# Side-chain requirements of an antibody Fv against a Bacillus Spo0E family protein

A helical surface rich in lysine, histidine and glutamate poses a mixed chemical problem: a binder must accommodate closely spaced charges of both signs while covering the few leucines between them. The target here, an aspartyl-phosphate phosphatase of the Spo0E family from Bacillus, presented such a surface alongside its C-terminal loop.

Target sequence: MLMAKLNDLIENKKLKLVELVKKHGFSHTKVLHLSQEIDKLINKYMIIKKEPYNSRVQSEQIHKINKENNLII

Starting Fv: VH: EVHLLESGGNLVQPGGSLRLSCAASGFIIDLAGMSWVRQAPGKGLEWVSGVWSLSGGTDYADAVKGRFTITRDNSKNTLYLQMNSLRAEDTAIYYCAKKEILGSFDGFDSWGQGTLVTVSS VL: DIQMTQSPSSLSASVGDRVTITCQASQDIKDDLAWYQQKPGKAPELRIYDADTLHTGVPSRFSGSGSGTDFTFTISSLQPEDIATYYCQQDYNAPWTFGPGTKVDIK

Predicted complex (target, then binder):
């Protein structure tokens, strides 16, 4: 399911964030951008989760959102 | 399988403009850090510009700041480089390059074949 | 900006020789260094990342070492297909600067 793949990606990037903070410190540009990346993925996850039962319209909206954010096809 | 295909390289006069394209397949372009790297004839590699995965932050080499703009179009899975106020020293093969998605900050693990930009009178 | 240097600028060696290329960064970049091989007329190819990790499919005769500011790329037994120019590149902070390259030829 798309939600499971998205959750796995979020968790993997959180693990990378811990590694980057240890290596480079909290103020490094890589840490900033990875944090923002994780936030965007979480926001996408929450949008998909919020509209679970509207069949045809939600399917079209979710497809459009995924396409615009280039999540896994 | 990852594939990057550059296009838009051409002969142009100094002061002119060009837009380069890099069509990506095998991955979602927004999920990878993307860059343009150029190589003047007989010279070494020079990083030009990049866009961060998802966050969309951009960086530029000093030599091109204010003249070049990197963008990506997620609906076409394509990276662009708008080059304005071109100079003779911008003559080079321009490569599109991708960083590893899960390793986010590794080196450039995939490269296109390059597109030649020649800036000459 | 982080400046990168390489030594030597070129070298010639015999098949089977051990080849060593060095790269220096103008500041501490931890282990955030990549090595690329570029054969004539071709795009660069990643060989090593994070200073010492072989990219998938790279032969074990290639290796990297170093951290901080000083890095080494080694081909333990030079083969004819290793004729190329080799570039280091810091992956610590943008702009992602490259070294000037080392041309490797066979005698």
């Amino acid at each position: 399911m798309l939600m499971a793949k998205l959750n796995d990606l979020i968790e993997n990037k959180k693990l990378k964030l811990v590694e980057l903070v240890k290596k480079h410190g909290f103020s490094h540009t890589k840490v900033l951008h990875l944090s923002q990346e994780i936030d965007k993925l979480i926001n996408k996850y929450m949008i998909i989760k919020k509209e679970p039962y509207n069949s045809r319209v939600q399917s079209e909206q979710i497809h459009k959102i995924n396409k615009e954010n280039n999540l896994i096809i | 399988e990852v594939h990057l295909l550059e296009s838009g390289g051409n002969l142009v006069q100094p002061g002119g403009s060009l837009r380069l394209s890099c069509a990506a397949s095998g991955f979602i372009i927004d999920l990878a850090g993307m860059s343009w790297v150029r190589q003047a004839p007989g010279k070494g590699l020079e990083w030009v510009s990049g866009v961060w995965s998802l966050s969309g932050g951009t960086d530029y080499a000093d030599a091109v700041k204010g003249r070049f703009t990197i963008t990506r179009d997620n609906s076409k899975n394509t990276l662009y480089l708008q080059m304005n106020s071109l100079r003779a020293e911008d003559t080079a093969i321009y490569y599109c390059a991708k960083k590893e998605i899960l390793g986010s900050f590794d080196g450039f693990d995939s490269w296109g074949q390059g597109t030649l930009v020649t800036v000459s009178s | 900006d982080i400046q990168m240097t390489q030594s030597p600028s070129s070298l010639s060696a015999s098949v089977g020789d051990r080849v060593t290329i060095t790269c220096q960064a103008s500041q501490d970049i931890k282990d955030d260094l990549a090595w690329y091989q570029q054969k004539p007329g071709k795009a660069p190819e990643l060989r090593i990342y994070d200073a010492d990790t072989l990219h998938t499919g790279v032969p074990s005769r290639f290796s990297g070492s170093g951290s901080g500011t000083d890095f080494t790329f080694t081909i333990s037994s030079l083969q004819p297909e290793d004729i190329a120019t080799y570039y280091c590149q810091q992956d610590y902070n943008a702009p992602w600067t490259f070294g000037p390259g080392t041309k490797v030829d066979i005698k």

All structures and binding outcomes described here were computed rather than measured. Numbering is sequential along each chain, with binder residues marked VH or VL. Each trial was compared with the parent sequence, the best design up to that point.

## The aromatic contacts and their neighbours

Trial 1 assessed VH D30S, VH F105R and VL Y92L; the binder was predicted to fall far short of the parent sequence. VH F105 had rested against target L20, K30 and L34, and VL Y92 against target H24 and H28, whereas VH D30 had no stable partner. The variant could not be placed reliably. An arginine near target K30 and the loss of the tyrosine ring were both plausible costs.

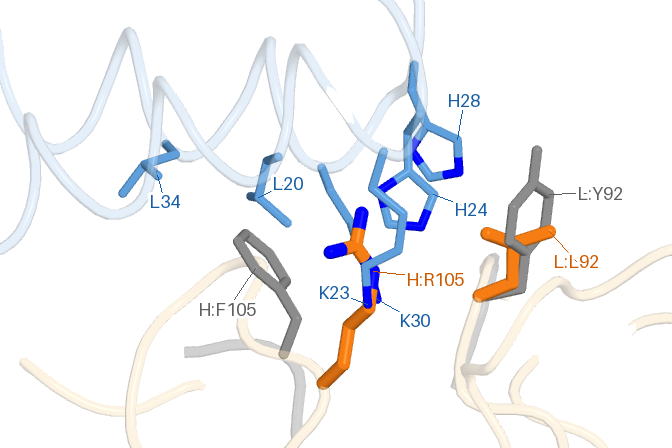
VH F105R and VL Y92L near target L20, H24, H28, K30 and L34, with old side chains in gray, new ones in orange and target residues in blue. The close-ups each come from a single predicted structure, whose polar contacts are dashed; the text goes by what most predictions agree on, which may be fewer bonds.

In trial 2, introducing VH W52R and VL D32N sharply decreased predicted affinity. VH W52, in CDR-H2, had covered target T29, K30 and H33 and hydrogen-bonded to that histidine. VL D32, in CDR-L1, had formed salt bridges with target K23 and K30 and a hydrogen bond with H24. No dependable complex emerged, but adding a cation and removing an anion beside these lysines probably worked against binding.

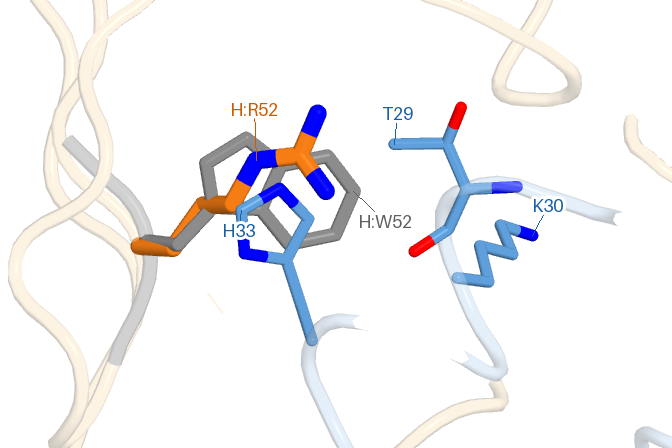
VH W52R beside target T29, K30 and H33.

With VH W52H and VH S53T, in trial 3, binding was expected to be much poorer. Histidine offered less surface than tryptophan, while threonine added a methyl group where VH S53 had hydrogen-bonded to target E37. Lost packing or crowding could have been responsible, although the new geometry was uncertain.

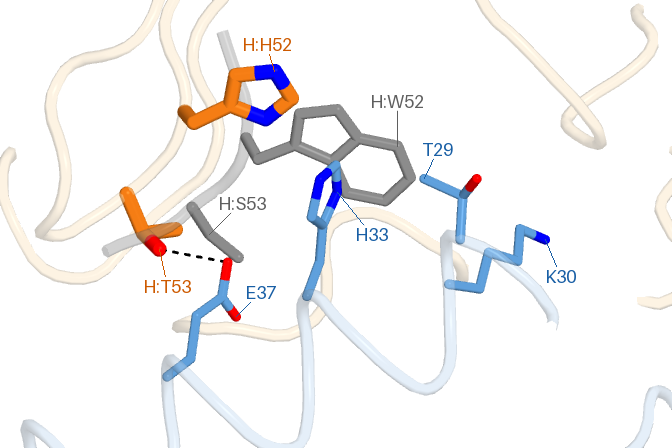
VH W52H and VH S53T with target T29, K30, H33 and E37.

The VH S104E change of trial 4 was predicted to leave the binder far less able to bind. This CDR-H3 serine had only grazed target K13, L34 and E37. The variant had no well-defined binding mode, perhaps because glutamate was too long for the space or brought its charge too near target E37.

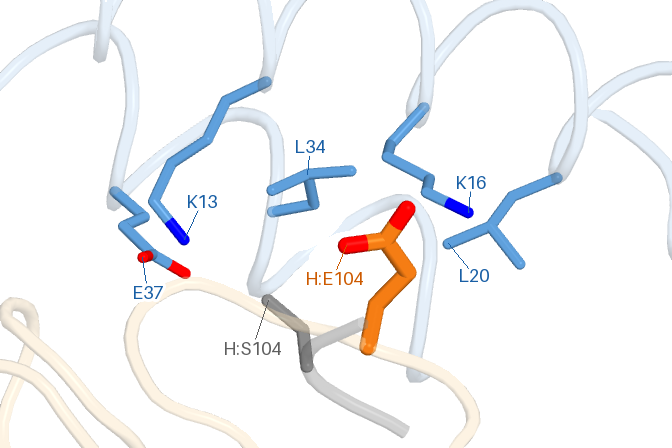
VH S104E among target K13, K16, L20, L34 and E37.

In the trial 5 variant, carrying VH F105L, VL D31F and VL D91E, modelled recognition was much poorer than in the parent sequence. VL D31 had formed a salt bridge with target K23, which phenylalanine could not supply. VL D91 had bonded to target K30 through its backbone, so a longer side chain offered no obvious gain, and VH F105L shrank a packing residue. Without a reliable structure, these effects could not be separated.

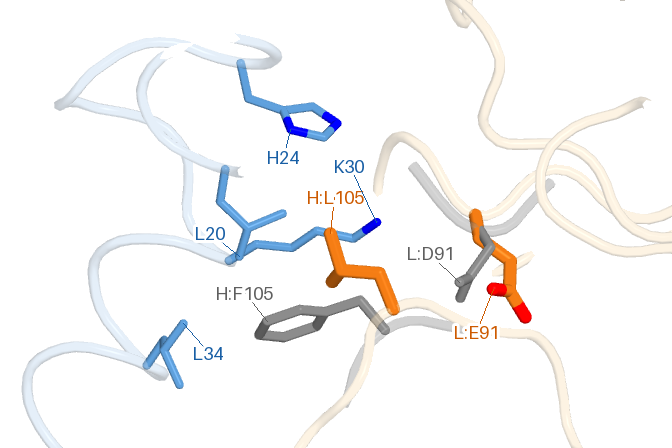
VH F105L and VL D91E near target L20, H24, K30 and L34.

In trial 6, VH D30H and VL Y92E left the Fv a far weaker predicted binder, with no clear placement on the target. Since VH D30 had made no lasting contact, suspicion fell on replacing the ring against target H24 and H28 with a flexible acid, although an indirect effect on CDR-H1 remained possible.

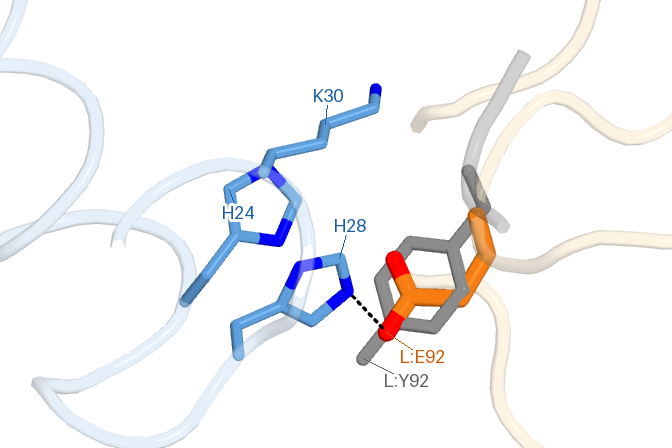
VL Y92E beside target H24, H28 and K30.

Trial 7 assessed VH F105Q alone; the binder was predicted to perform about like the parent sequence. Glutamine gave up the packing against target L20, K30 and L34 and merely brushed E37. The phenyl ring therefore appeared dispensable, and its loss alone was unlikely to explain trials 1 and 5. The change was not kept.

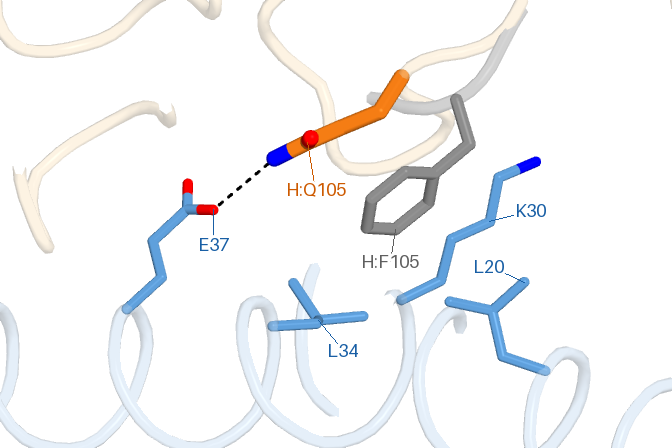
VH F105Q with target L20, K30, L34 and E37.

Introducing VL D31F and VL N93Y in trial 8 greatly decreased computed affinity. The acid paired with target K23 was again removed, and a bulky ring replaced an asparagine that had lightly touched target H28 and T29. The new contacts could not be established, but the lost salt bridge was a possible cause shared with trial 5.

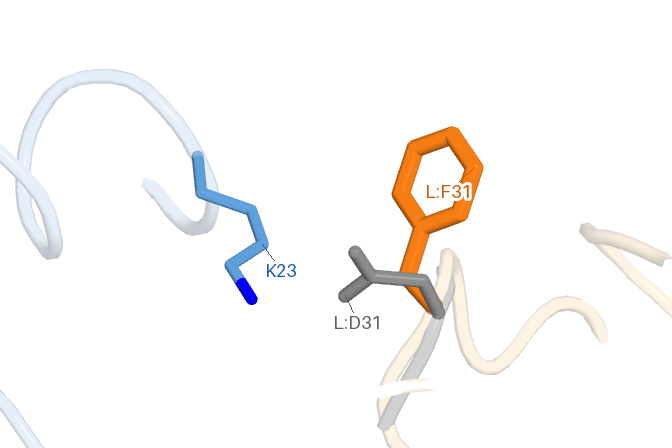
VL D31F beside target K23.

## CDR-H3 and the surrounding loops

With VH G103R and VL Y92H, in trial 9, binding was expected to be poorer. The arginine, like the glycine before it, scarcely reached target K16. VL H92 kept the backbone hydrogen bond to target H28 but lost the tyrosine's packing against H24 and H28. New contacts elsewhere, with target N12, H24 and K40, apparently did not compensate, and the starting Fv remained the parent sequence.

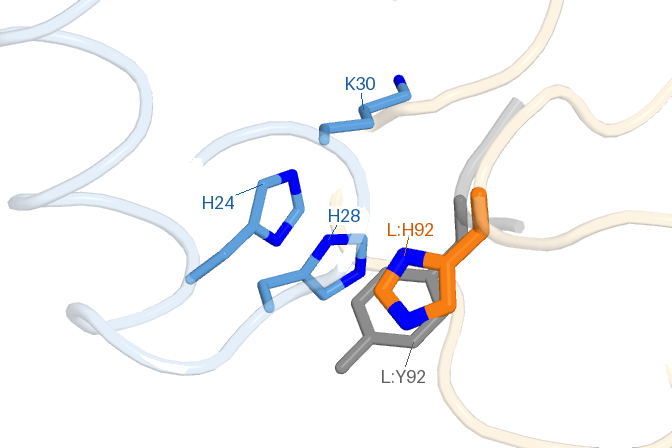
VL Y92H near target H24, H28 and K30.

The VH L102Q and VH G103R changes of trial 10 were predicted to leave the binder better able to bind. Where leucine had skimmed target L9 and N12, glutamine hydrogen-bonded to N12. The arginine now formed a salt bridge with target E19 and lay along K16, despite their like charges. VL K30 and VL N93 gained packing against target H24 and H28, respectively, while VH W52 lost its hydrogen bond to target H33 and VH F105 left target L34. The new polar pairings seemed to outweigh these losses, and both changes were carried forward.

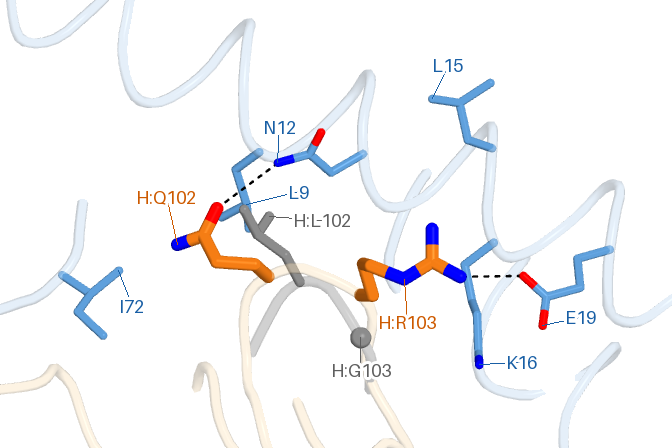
VH L102Q and VH G103R with target L9, N12, K16 and E19.

In the VH Q102L variant of trial 11, modelled recognition was poorer than in the new parent sequence. Leucine lay against target L9 and N12 but could not form the side-chain hydrogen bond, and VL N93 and VL W96 lost their packing against target H28 and K30, respectively. This reversion isolated a benefit of glutamine, probably its pairing with the target's asparagine.

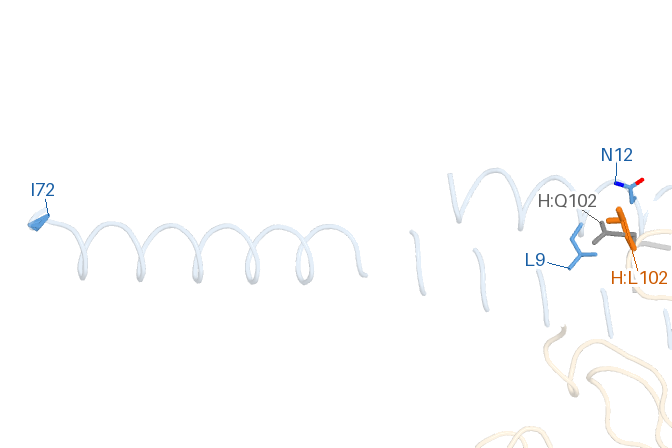
VH Q102L near target L9, N12 and I72.

In trial 12, VH L54H, VL K30T and VL Y92L made the Fv a much weaker predicted binder. VH H54 retained the packing against target E37, K40 and L41 and added a backbone hydrogen bond to K40, while VL T30 still met target K23 and H24. VL L92, however, kept only its backbone bond to target H28. VH S104 also lost a hydrogen bond to target E37, and VL D31 its packing against target K23, although bonds appeared elsewhere to target H28 and H33. The missing tyrosine ring was again a plausible but unisolated cause.

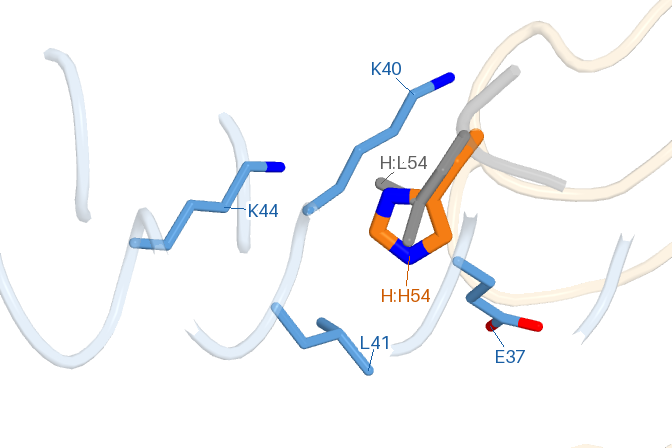
VH L54H with target E37, K40, L41 and K44.

Trial 13 assessed VH F27Y, VH L31I and VH S53M; the binder was predicted to underperform the parent sequence by a wide margin. In CDR-H1, VH F27 and VH L31 had contacted L71 and I73 of the target's C-terminal loop. No trustworthy arrangement was obtained. An added hydroxyl or altered branching might have disturbed those nonpolar contacts, or methionine might have been too large beside target E37.

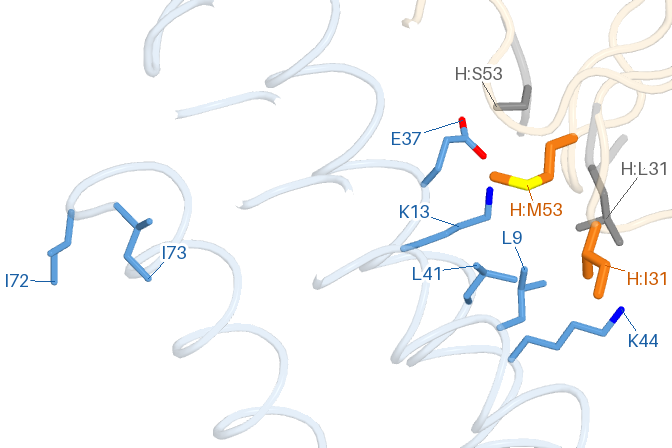
VH L31I and VH S53M among target L9, K13, E37, L41 and I73.

Introducing VH Q102Y, VL K30Y and VL D32N in trial 14 strongly decreased predicted affinity and left the binding geometry unresolved. The changes removed the amide bonded to target N12, placed a ring where VL K30 had met target K23 and H24, and neutralized the acid bridging target K23 and K30. VL D32N had also accompanied the large loss in trial 2, but was never tested alone.

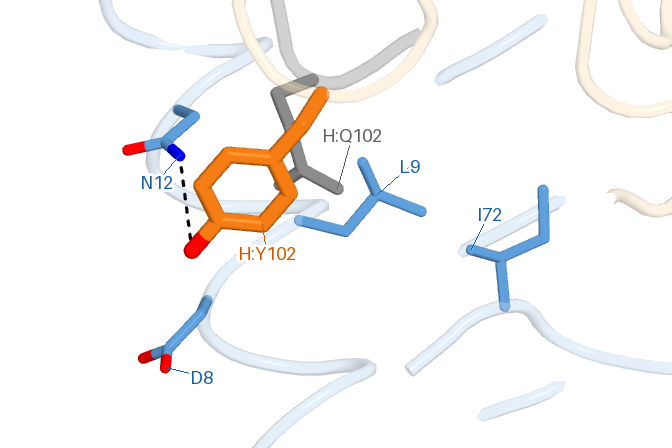
VH Q102Y near target D8, L9, N12 and I72.

## CDR-H2 and the margins of the interface

With VH G56D, in trial 15, binding was expected to be better. Neither glycine nor aspartate held a steady contact with the target, so the contacts did not explain the gain. Longer-range attraction to the lysine-rich surface or a less flexible CDR-H2 might have contributed. The change joined the parent sequence.

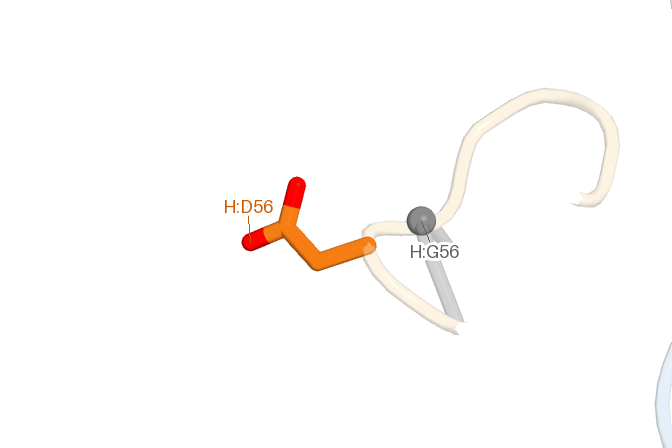
VH G56D, with no target residue close enough to be drawn.

The VH Q102Y and VL Y92E changes of trial 16 were predicted to leave the binder less able to bind. VH Y102 exchanged the hydrogen bond to target N12 for packing against L9 and N12, much as leucine had in trial 11. VL E92 hydrogen-bonded to target H24 and H28 but no longer covered them. The site seemed to prefer the existing arrangement of an amide at VH 102 and a ring at VL 92.

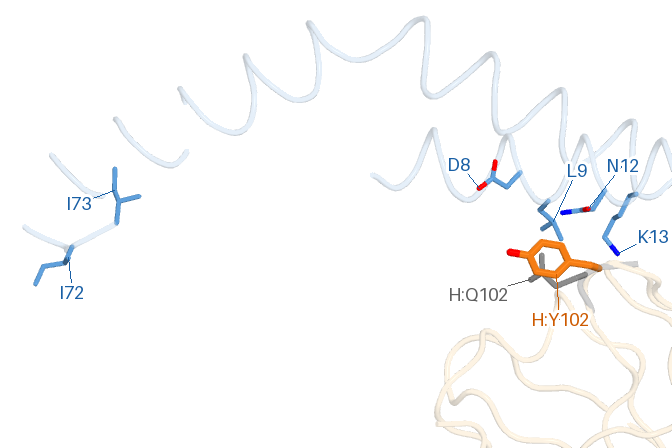
VH Q102Y among target D8, L9, N12, K13, I72 and I73.

In the trial 17 variant, carrying VH S53A and VL W96F, modelled recognition improved over the parent sequence. Alanine sat against target E37 in place of the serine's hydrogen bond, suggesting that small size mattered more than the hydroxyl. VL F96 gave up the tryptophan's contact with target K30. Elsewhere, VH F105 regained target L34, VL D32 settled against target H24 and VL N93 hydrogen-bonded to target H28, while target K23 lost its contact with VL K30 and its salt bridge with VL D32. Both changes were kept, though neither could be credited separately.

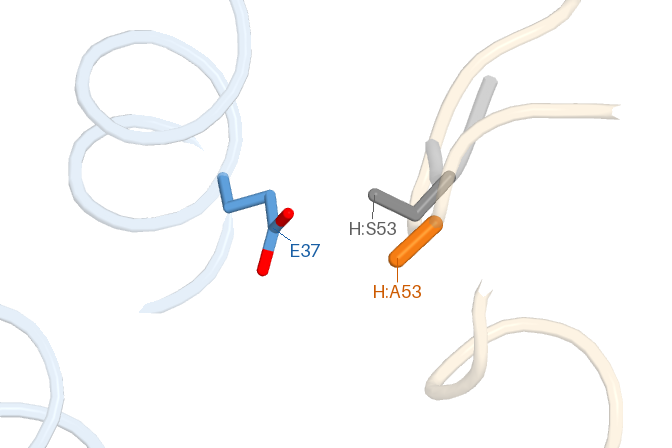
VH S53A beside target E37.

In trial 18, VH I28T, VH R103Y and VH F105L left the Fv a stronger predicted binder, and all were retained. VH I28 had no persistent contact in the parent sequence, whereas threonine hydrogen-bonded to the backbone of target N70 and I72, rested against L71 and paired its own backbone with that of I72. VH Y103 lay against target N12, giving up the salt bridge with E19 but also the like-charge approach to K16. VH L105 made no stable contact. VH D106 switched its salt bridge from target K16 to K30 and VH L54 gained packing against target K40, while VH Q102 and VH S104 lost their side-chain bonds to target N12 and E37. Anchoring of the C-terminal loop and relief of repulsion were both credible explanations.

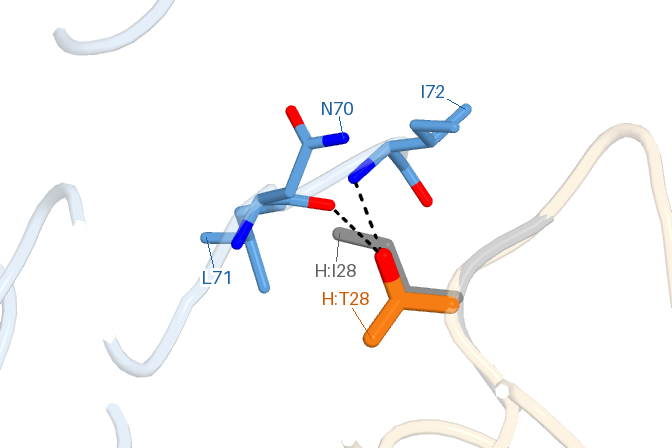
VH I28T with target N70, L71 and I72.

## The interface as a whole

The best design was that of trial 18, which was predicted to bind far better than the starting Fv through a confidently modelled interface. It carried VH I28T, S53A, G56D, L102Q, G103Y and F105L, together with VL W96F.

Final Fv: VH: EVHLLESGGNLVQPGGSLRLSCAASGFTIDLAGMSWVRQAPGKGLEWVSGVWALSDGTDYADAVKGRFTITRDNSKNTLYLQMNSLRAEDTAIYYCAKKEIQYSLDGFDSWGQGTLVTVSS VL: DIQMTQSPSSLSASVGDRVTITCQASQDIKDDLAWYQQKPGKAPELRIYDADTLHTGVPSRFSGSGSGTDFTFTISSLQPEDIATYYCQQDYNAPFTFGPGTKVDIK

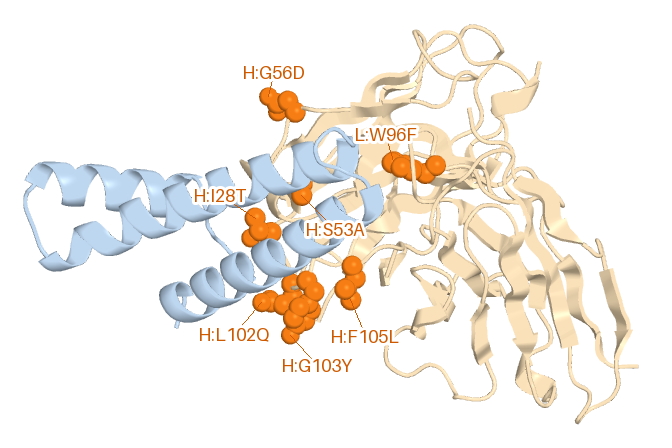
The final complex, with the target in pale blue, the binder in pale orange and side chains that differ from the start as orange spheres.

The predictions favored acids facing the target's lysines: VL D31 and VL D32 at target K23, VL D32 and VH D106 at target K30, and VL D50 at target K16. They also favored large aromatic side chains at the target's histidines, with VH W52 against target H33 and VL Y92 against target H24 and H28. Every variant that replaced VH W52, VL D31, VL D32 or VL Y92 fared worse, although each also carried other changes. VH L54 supplied further packing against target E37, K40 and L41.

Around these positions, the favored designs had a small residue at VH 53, glutamine near target N12 at VH 102, aspartate at VH 56, and threonine at VH 28 to engage the backbone of the target's C-terminal loop. VH 103 accommodated arginine or tyrosine, and VH 105 did not need a ring. The predictions argued against glutamate at VH 104 and, less directly, against added bulk at VH 53 or arginine close to target K30.